# Substitutions in a minibinder against a Sporomusaceae mRNA interferase

The target is an mRNA interferase from Sporomusaceae.

Target sequence, possibly one domain of the protein: MFTQYSVYWVNLNPTKGSEMNKVRPCIILSPTEANKHFLTVISAPITNTDLGFVALDQMGALNKTRFCDKVGCLSGVEIKAIKSTIKEYLVD

Starting minibinder sequence: GEEEEDIPTFKAFKEKFKEYFKKIKEIAKELDEEEKDFIINIVFKIFQIKEEDAENKEKFKKILKEFLEEQREKYSDNPEFKELIDIFLEILDN

Folding the sequences together gives this model.
């Protein structure tokens, strides 16, 4: 269901806050197989449609109930770029 | 600072364990791309497990811990890999 590198509209509103209009496109970053088993997926917001800019400082473990309509999936070129950025963020 | 987090962020997770992440980065400098992928996959699993409900959290902690201990023994002649496994186990348990 939640395929790695797919893009969804995601409800980022706080569960106990009063702001109700924070729905953003977010990319799934956790592996597809892990997503089958856990309550959450790891995702980050996208700030433009060129996909050269994923907000990894906002990456989080989001409950599947926050996920709305699927927008689409990344291309192979976009996936390669994001994998490189994740490695730089986490291990480089 | 210690207030509730509405969405658990990876940034906060990294900060909580930042001394462990510094060691991971040092070890990773000498690793190839597949080994770096392994690190990222394990770190993501630990982060996701910590956000499970109590029953599933204990279940998946046990599964991951058994896997990591098997890997530690399988590659026991590699002291840097053993150190890496021990770091993962520390993060998982805390």
């Amino acid at each position: 269901m939640f395929t790695q590198y797919s893009v969804y509209w995601v409800n980022l509103n706080p569960t106990k806050g009063s702001e109700m209009n924070k729905v953003r496109p977010c990319i799934i970053l956790s592996p597809t197989e892990a997503n089958k088993h856990f309550l959450t997926v790891i995702s980050a917001p996208i700030t433009n449609t060129d996909l050269g800019f994923v907000a990894l400082d906002q990456m989080g473990a989001l409950n599947k109930t926050r996920f709305c309509d699927k927008v689409g999936c990344l291309s192979g070129v976009e996936i390669k770029a994001i994998k490189s950025t994740i490695k730089e963020y986490l291990v480089d | 600072g210690e207030e509730e987090e509405d969405i658990p962020t990876f940034k906060a997770f990294k900060e909580k364990f930042k001394e462990y992440f510094k060691k991971i980065k040092e070890i990773a400098k000498e690793l190839d791309e597949e080994e770096k992928d392994f690190i990222i996959n394990i770190v993501f699993k630990i982060f996701q497990i910590k956000e499970e409900d109590a029953e599933n959290k204990e279940k998946f902690k046990k599964i991951l811990k058994e896997f990591l201990e098997e890997q530690r023994e399988k590659y026991s002649d590699n002291p840097e890999f053993k150190e890496l496994i021990d770091i993962f186990l520390e993060i998982l348990d805390n």

All structures and changes in binding described here are computed by a model rather than measured.

1. Lys11Arg, in the binder's second helix, is predicted to weaken binding relative to the starting design. Lysine only grazes target Asp57 and Tyr89, and arginine grazes Asp57 alone. Elsewhere, some contacts with target Thr15 and Val91 disappear while others form with Pro31 and Ile86. The charge is unchanged, and these scattered shifts offer no clear explanation. The starting design remains the running best.

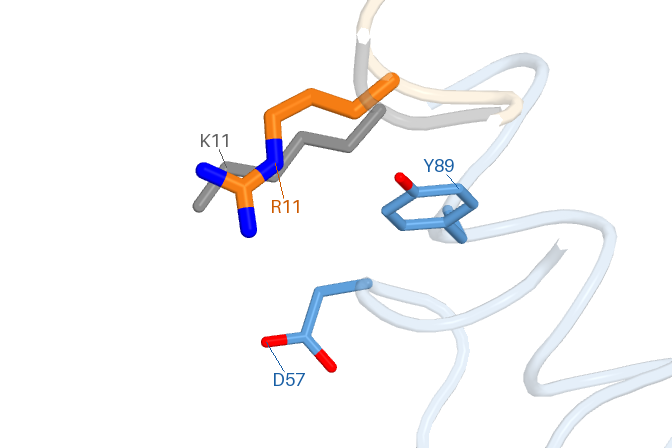
Lys11Arg near target Asp57 and Tyr89, with the old side chain in gray, the new one in orange and target residues in blue. Dashes in these pictures mark polar contacts in a single prediction; the text counts only contacts that most of the models share.

2. With Asp6Ser, in the first helix, predicted affinity is lower. Aspartate rests against target Pro14 and Thr15, hydrogen-bonds to Thr15 and forms a salt bridge with Arg66. Serine keeps no steady contact, and the salt bridge from binder Lys36 to target Asp92 also goes. A short, neutral hydroxyl probably lacks the reach and charge that suit a carboxylate to this patch.

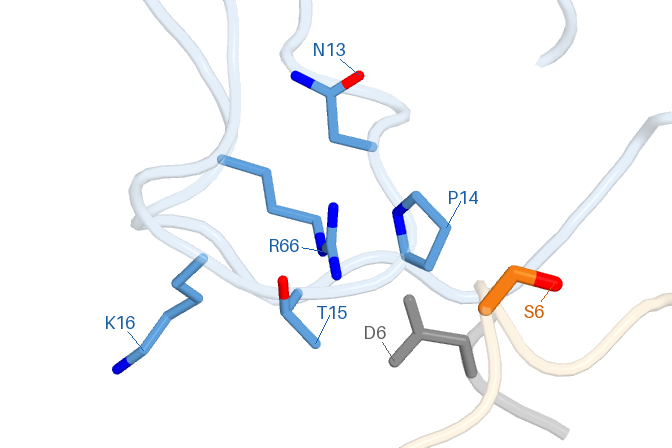
Asp6Ser beside target Asn13, Pro14, Thr15, Lys16 and Arg66.

3. Glu4Lys/Ile7Val is predicted to weaken binding greatly. Binder position 4, in the first helix, has no steady target contact before or after its charge is reversed. In the following loop, isoleucine reaches target Leu12, Leu62 and Arg66, whereas valine reaches only Leu62. Binder Asp6 also loses its hold on target Thr15. This variant alone cannot divide the cost between the substitutions.

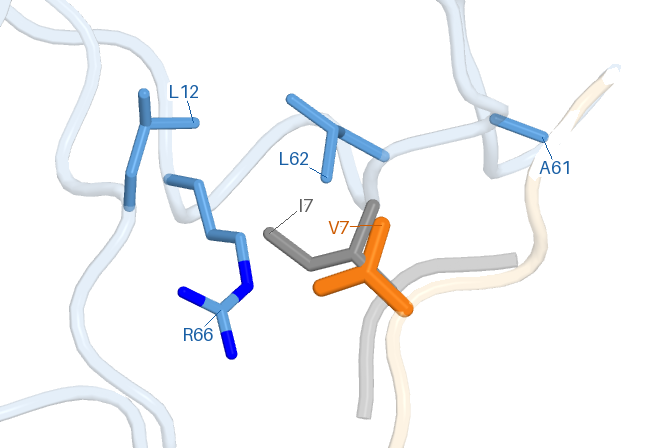
Ile7Val in the double variant, with target Leu12, Ala61, Leu62 and Arg66.

4. Ile7Val by itself lowers predicted affinity. Valine, one carbon smaller, again keeps target Leu62 and loses Leu12 and Arg66, suggesting that isoleucine's extra length helps it span this surface. The penalty is smaller than that of the pair, so Glu4Lys appears to have added a cost, perhaps by bringing positive charge toward target Lys16 and Arg66.

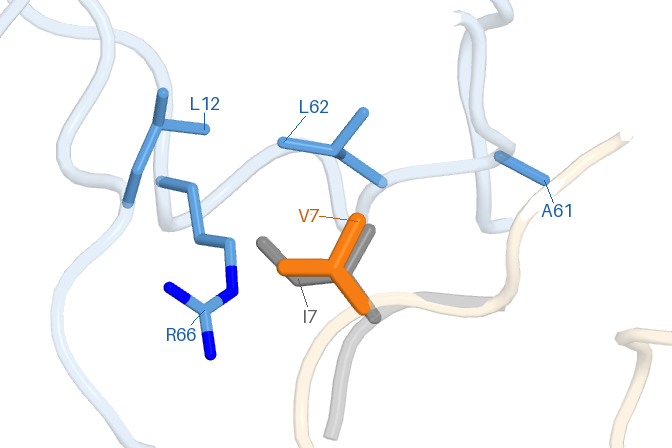
Ile7Val alone, with target Leu12, Ala61, Leu62 and Arg66.

5. Predicted affinity is lower for Phe47Leu/Glu51Ala, both in the third helix. The phenylalanine ring covers target Ile42, Gly60 and Ala61, but leucine retains only Ile42. Glutamate lies against target Ala61, while alanine merely brushes it and Thr40. Both substitutions shrink side chains over the same target strands, and contacts gained elsewhere apparently fail to compensate. Their separate effects are unknown.

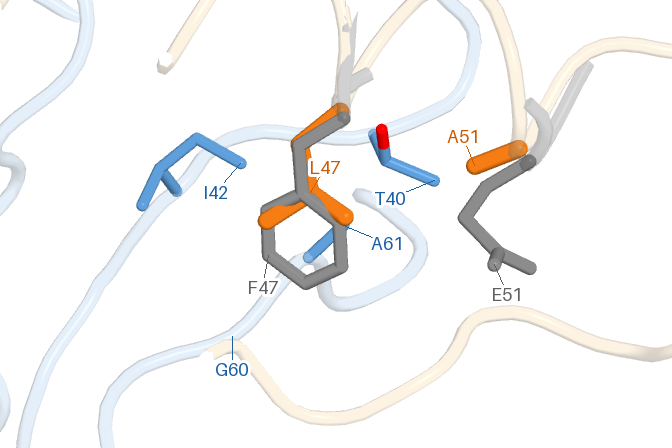
Phe47Leu/Glu51Ala facing target Thr40, Ile42, Gly60 and Ala61.

6. Glu33Gly/Glu52Val gives a much lower predicted affinity. In the third helix, binder Glu33 forms a salt bridge with target Lys87, which glycine replaces with a backbone hydrogen bond. In the loop after that helix, Glu52 contacts target Phe38 and Leu39 and hydrogen-bonds to the Leu39 backbone; valine keeps only the Phe38 contact. Either polar loss could matter, as could glycine's tendency to loosen a helix.

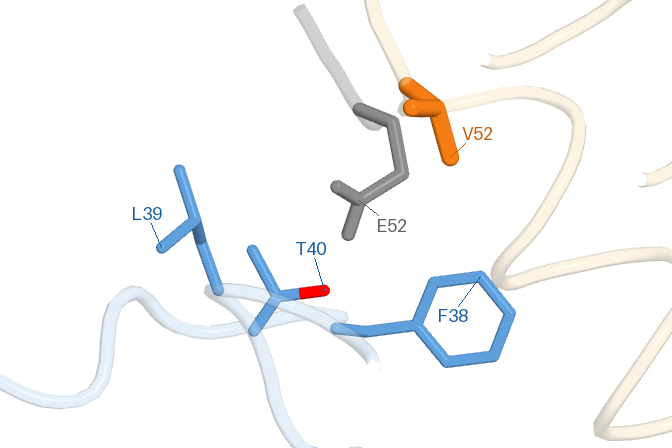
Glu52Val beside target Phe38, Leu39 and Thr40.

7. Lys45Met, in the third helix, is predicted to strengthen binding. Lysine has no steady partner on the target, whereas methionine settles against Pro31 and Ala34. Its flexible, uncharged side chain plausibly suits this small nonpolar patch. Nearby, binder Asn41 gains contacts with target Gln4 and Pro31, and binder Phe44 with target Ser30, although some contacts with the target's C-terminus lapse. This variant becomes the running best.

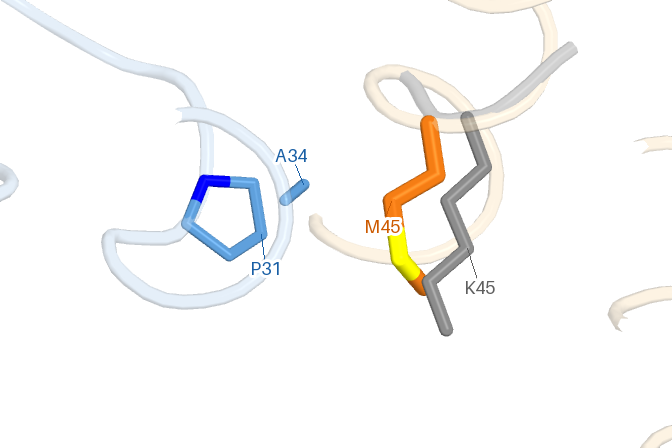
Lys45Met with target Pro31 and Ala34.

8. Adding Glu51Tyr to the Met45 design lowers predicted affinity. At the end of the third helix, glutamate leans on target Ala61, but tyrosine finds no lasting contact. Binder Gln48 also loses a hydrogen bond to target Ser30. The bulky ring may fit this edge of the interface poorly: a larger side chain does not necessarily cover more of the target. Glu51 stays.

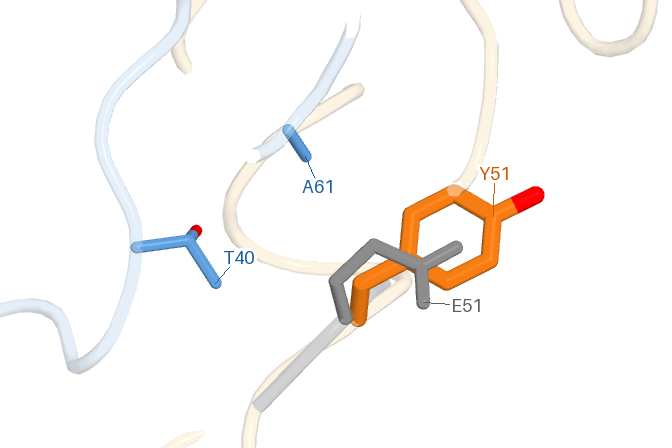
Glu51Tyr near target Thr40 and Ala61.

9. Predicted affinity is higher with Phe60Ala, in the fourth helix. Phenylalanine contacts target His37 and Phe38, while alanine contacts only Phe38. Far along the chain, binder Glu5 picks up packing and a hydrogen bond with target Thr15. The local contacts do not explain the gain, though removing the ring might relieve crowding against the target loop. The running best now carries Lys45Met/Phe60Ala.

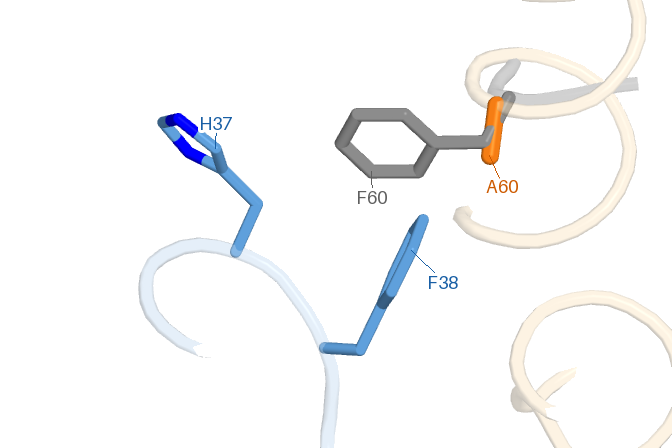
Phe60Ala beside target His37 and Phe38.

10. Glu52Tyr/Asp53Leu, in the loop between the third and fourth helices, is predicted to weaken binding sharply. Tyrosine preserves the packing against target Phe38 and Leu39 but loses glutamate's hydrogen bond to the Leu39 backbone. Aspartate only skims Leu39, and leucine has no steady contact. Both variants that replace binder Glu52 fare badly, which suggests that its carboxylate matters, but each includes a second substitution.

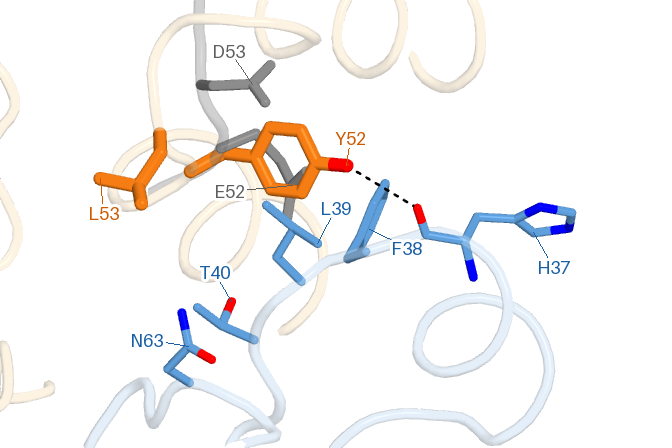
Glu52Tyr/Asp53Leu with target His37, Phe38, Leu39, Thr40 and Asn63.

11. With Glu51Arg, predicted affinity is far lower. Arginine contacts target Ala61 as glutamate does, and binder Glu52 even gains a hydrogen bond to target Thr40. However, the backbone hydrogen bond between binder Pro8 and target Ala61 disappears. The long, positive side chain may disturb that pairing. Together with the tyrosine result, this suggests that glutamate's size or charge matters beyond simply touching Ala61.

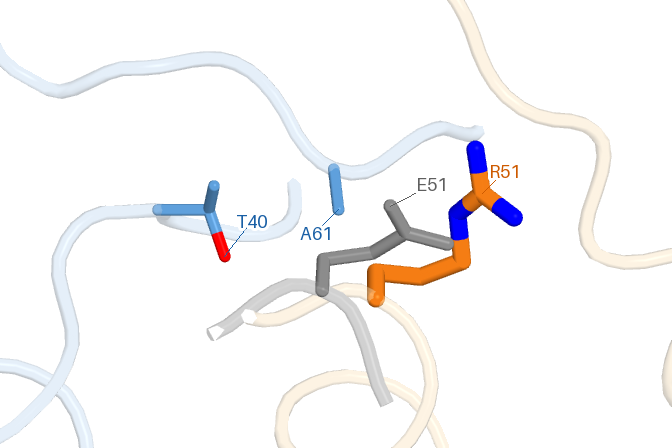
Glu51Arg near target Thr40 and Ala61.

12. Glu4Asp leaves predicted affinity about the same. Glutamate makes only glancing contact with target Pro14, and aspartate has no steady partner. The hydrogen bond from binder Glu5 to target Thr15 goes without evident cost. Tolerance of a shorter acid fits the idea that charge matters more than reach at position 4. The substitution is not carried forward.

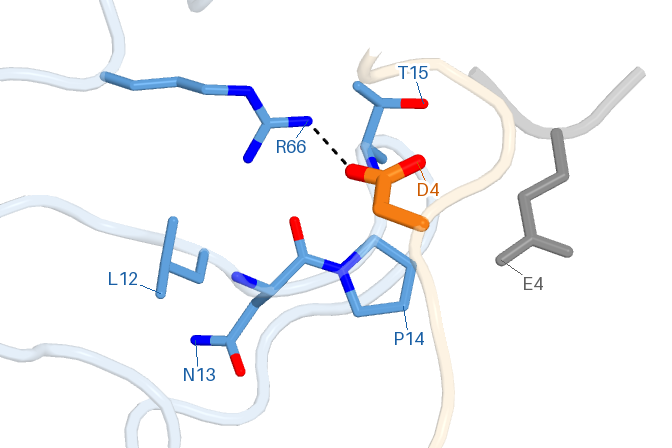
Glu4Asp, with the old binder laid onto the new pose, near target Leu12, Asn13, Pro14, Thr15 and Arg66.

13. Glu5Asp, also in the first helix, makes essentially no difference to predicted binding. The shorter side chain gives up both packing and hydrogen bonding with target Thr15, while binder Ile40 gains contact with target Val91. Glu5's link to Thr15 thus seems to contribute little, making it an unlikely explanation for the benefit of Phe60Ala. The running best keeps Glu5.

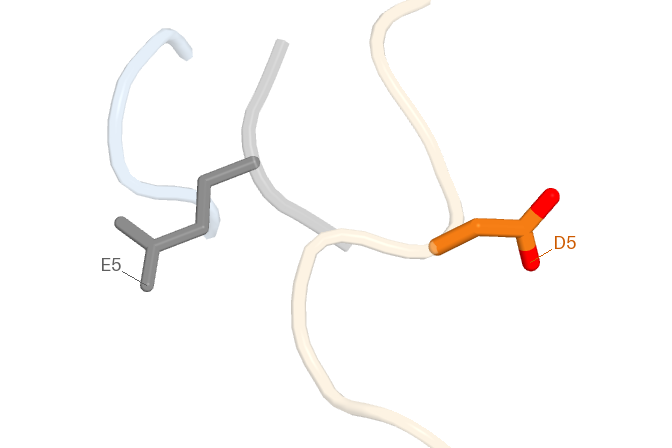
Glu5Asp, with the old binder laid onto the new pose and no target residue close enough to draw.

14. Predicted affinity holds roughly steady with Lys25Arg, in the second helix. Lysine contacts target Val91 and Asp92 and hydrogen-bonds to the Asp92 backbone; arginine retains only Val91. Meanwhile, binder Asp6 takes over from Glu5 at target Thr15. Either long, basic side chain seems adequate beside the target's C-terminus, and the running best is unchanged.

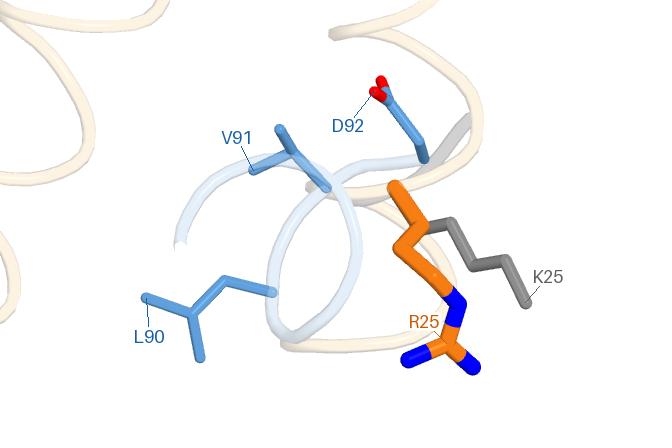
Lys25Arg beside target Leu90, Val91 and Asp92.

15. Met45His is predicted to weaken binding. Histidine contacts target Phe38 in place of Pro31 and Ala34, leaving the patch that methionine covers. Neither charged lysine nor the more rigid, polar histidine engages that patch, and both fare worse than methionine. This supports the inference that binder position 45 benefits from flexible, nonpolar reach, and Met45 is retained.

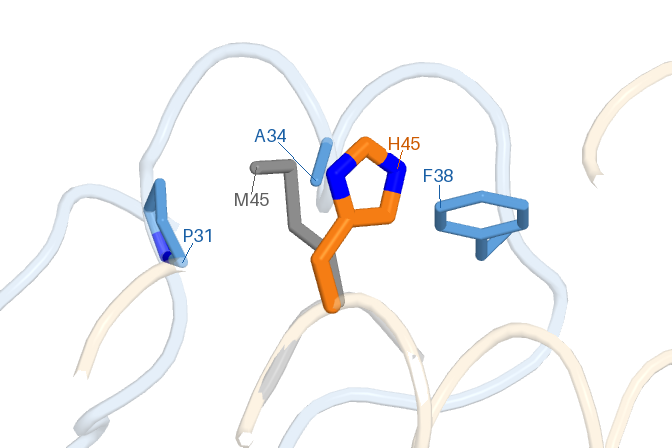
Met45His with target Pro31, Ala34 and Phe38.

16. Phe44Glu, in the third helix, brings a large drop in predicted affinity. Phenylalanine nestles among target Leu29, Ser30, Ile42 and Met59, while glutamate reaches only Ile42 and Met59. Besides losing packing, the substitution puts a carboxylate in largely nonpolar surroundings. Stripping water from that charge with no salt bridge in return is probably costly.

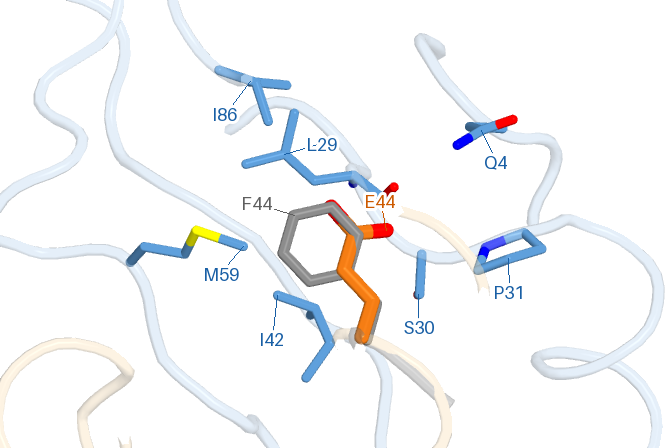
Phe44Glu among target Gln4, Leu29, Ser30, Pro31, Ile42, Met59 and Ile86.

17. Glu2Tyr/Phe10Trp has little effect on predicted affinity. In the first helix, tyrosine reaches target Leu12 where glutamate had no steady contact, but binder Ile7 loses that same partner. In the second helix, tryptophan reproduces phenylalanine's packing with target Met59, Tyr89 and Leu90 and its backbone hydrogen bond to Met59. Contacts seem mostly preserved or exchanged, though opposing effects could be cancelling. Neither substitution is kept.

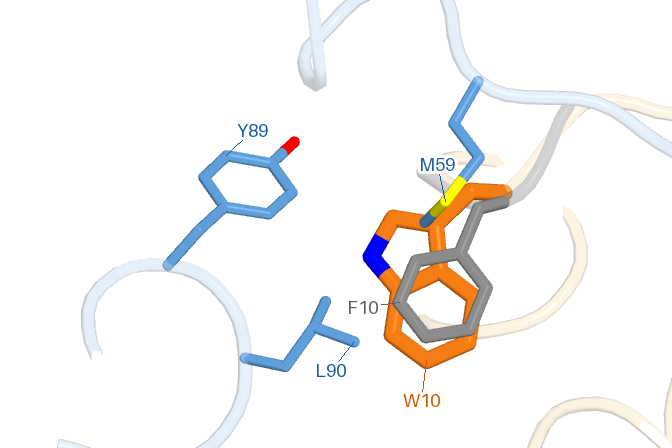
Phe10Trp against target Met59, Tyr89 and Leu90.

18. Phe10Met/Val43Ile gives higher predicted affinity. Methionine keeps the backbone hydrogen bond to target Met59 and the packing with Met59 and Leu90, but lets go of Tyr89. In the third helix, isoleucine just reaches target Val91, where valine had no steady contact. Binder Lys14 and Ile40 gain packing with target Leu90 and Val91, respectively. The pair may let these helices sit more snugly against the target's last helix, but neither substitution can be credited alone. Both are kept.

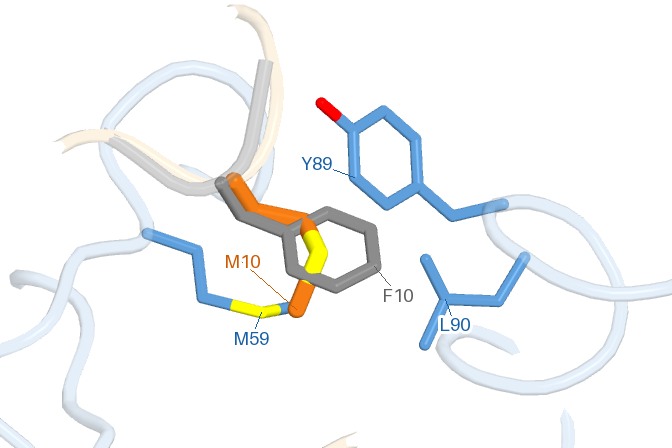
Phe10Met against target Met59, Tyr89 and Leu90.

The best design overall carries Phe10Met/Val43Ile/Lys45Met/Phe60Ala. Its predicted affinity is far higher than that of the starting design, and its interface is modelled with confidence.

Final sequence: GEEEEDIPTMKAFKEKFKEYFKKIKEIAKELDEEEKDFIINIIFMIFQIKEEDAENKEKAKKILKEFLEEQREKYSDNPEFKELIDIFLEILDN

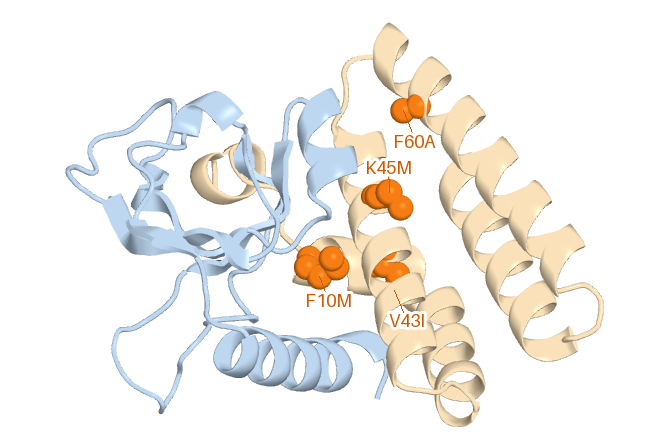
The final complex, with the target in pale blue, the binder in pale orange and side chains that differ from the start as orange spheres.

Against this target, the predictions favor a largely nonpolar face on the binder's third helix. Binder Ile40 meets target Ile86, Leu90 and Val91, while the aromatic ring at binder position 44 covers target Leu29, Ile42 and Met59. Methionine at 45 extends this face to target Pro31 and Ala34, and Phe47 extends it to target Gly60 and Ala61. Around this core, the predictions prefer isoleucine to valine at binder position 7, a small residue at 60, and methionine at 10 together with isoleucine at 43.

They also favor keeping the binder's acidic residues at the margins: Asp6 by target Thr15, Glu51 and, on the evidence of paired substitutions, Glu52 at the target Leu39 backbone. The final model also has backbone hydrogen bonds from binder positions 8 and 10 to target Ala61 and Met59, hydrogen bonds from binder Gln48 to target Ser30, Asn35 and Thr40, and salt bridges from binder Glu33 and Asp37 to target Lys87, though their separate contributions are untested.

The predictions argue against burying an acid at binder position 44, using lysine or histidine at 45, shortening 6 or 7, placing arginine at 11, putting tyrosine or arginine at 51, and probably reversing the charge at 4. Swaps that preserve charge at 4, 5 and 25 are tolerated but bring no predicted gain.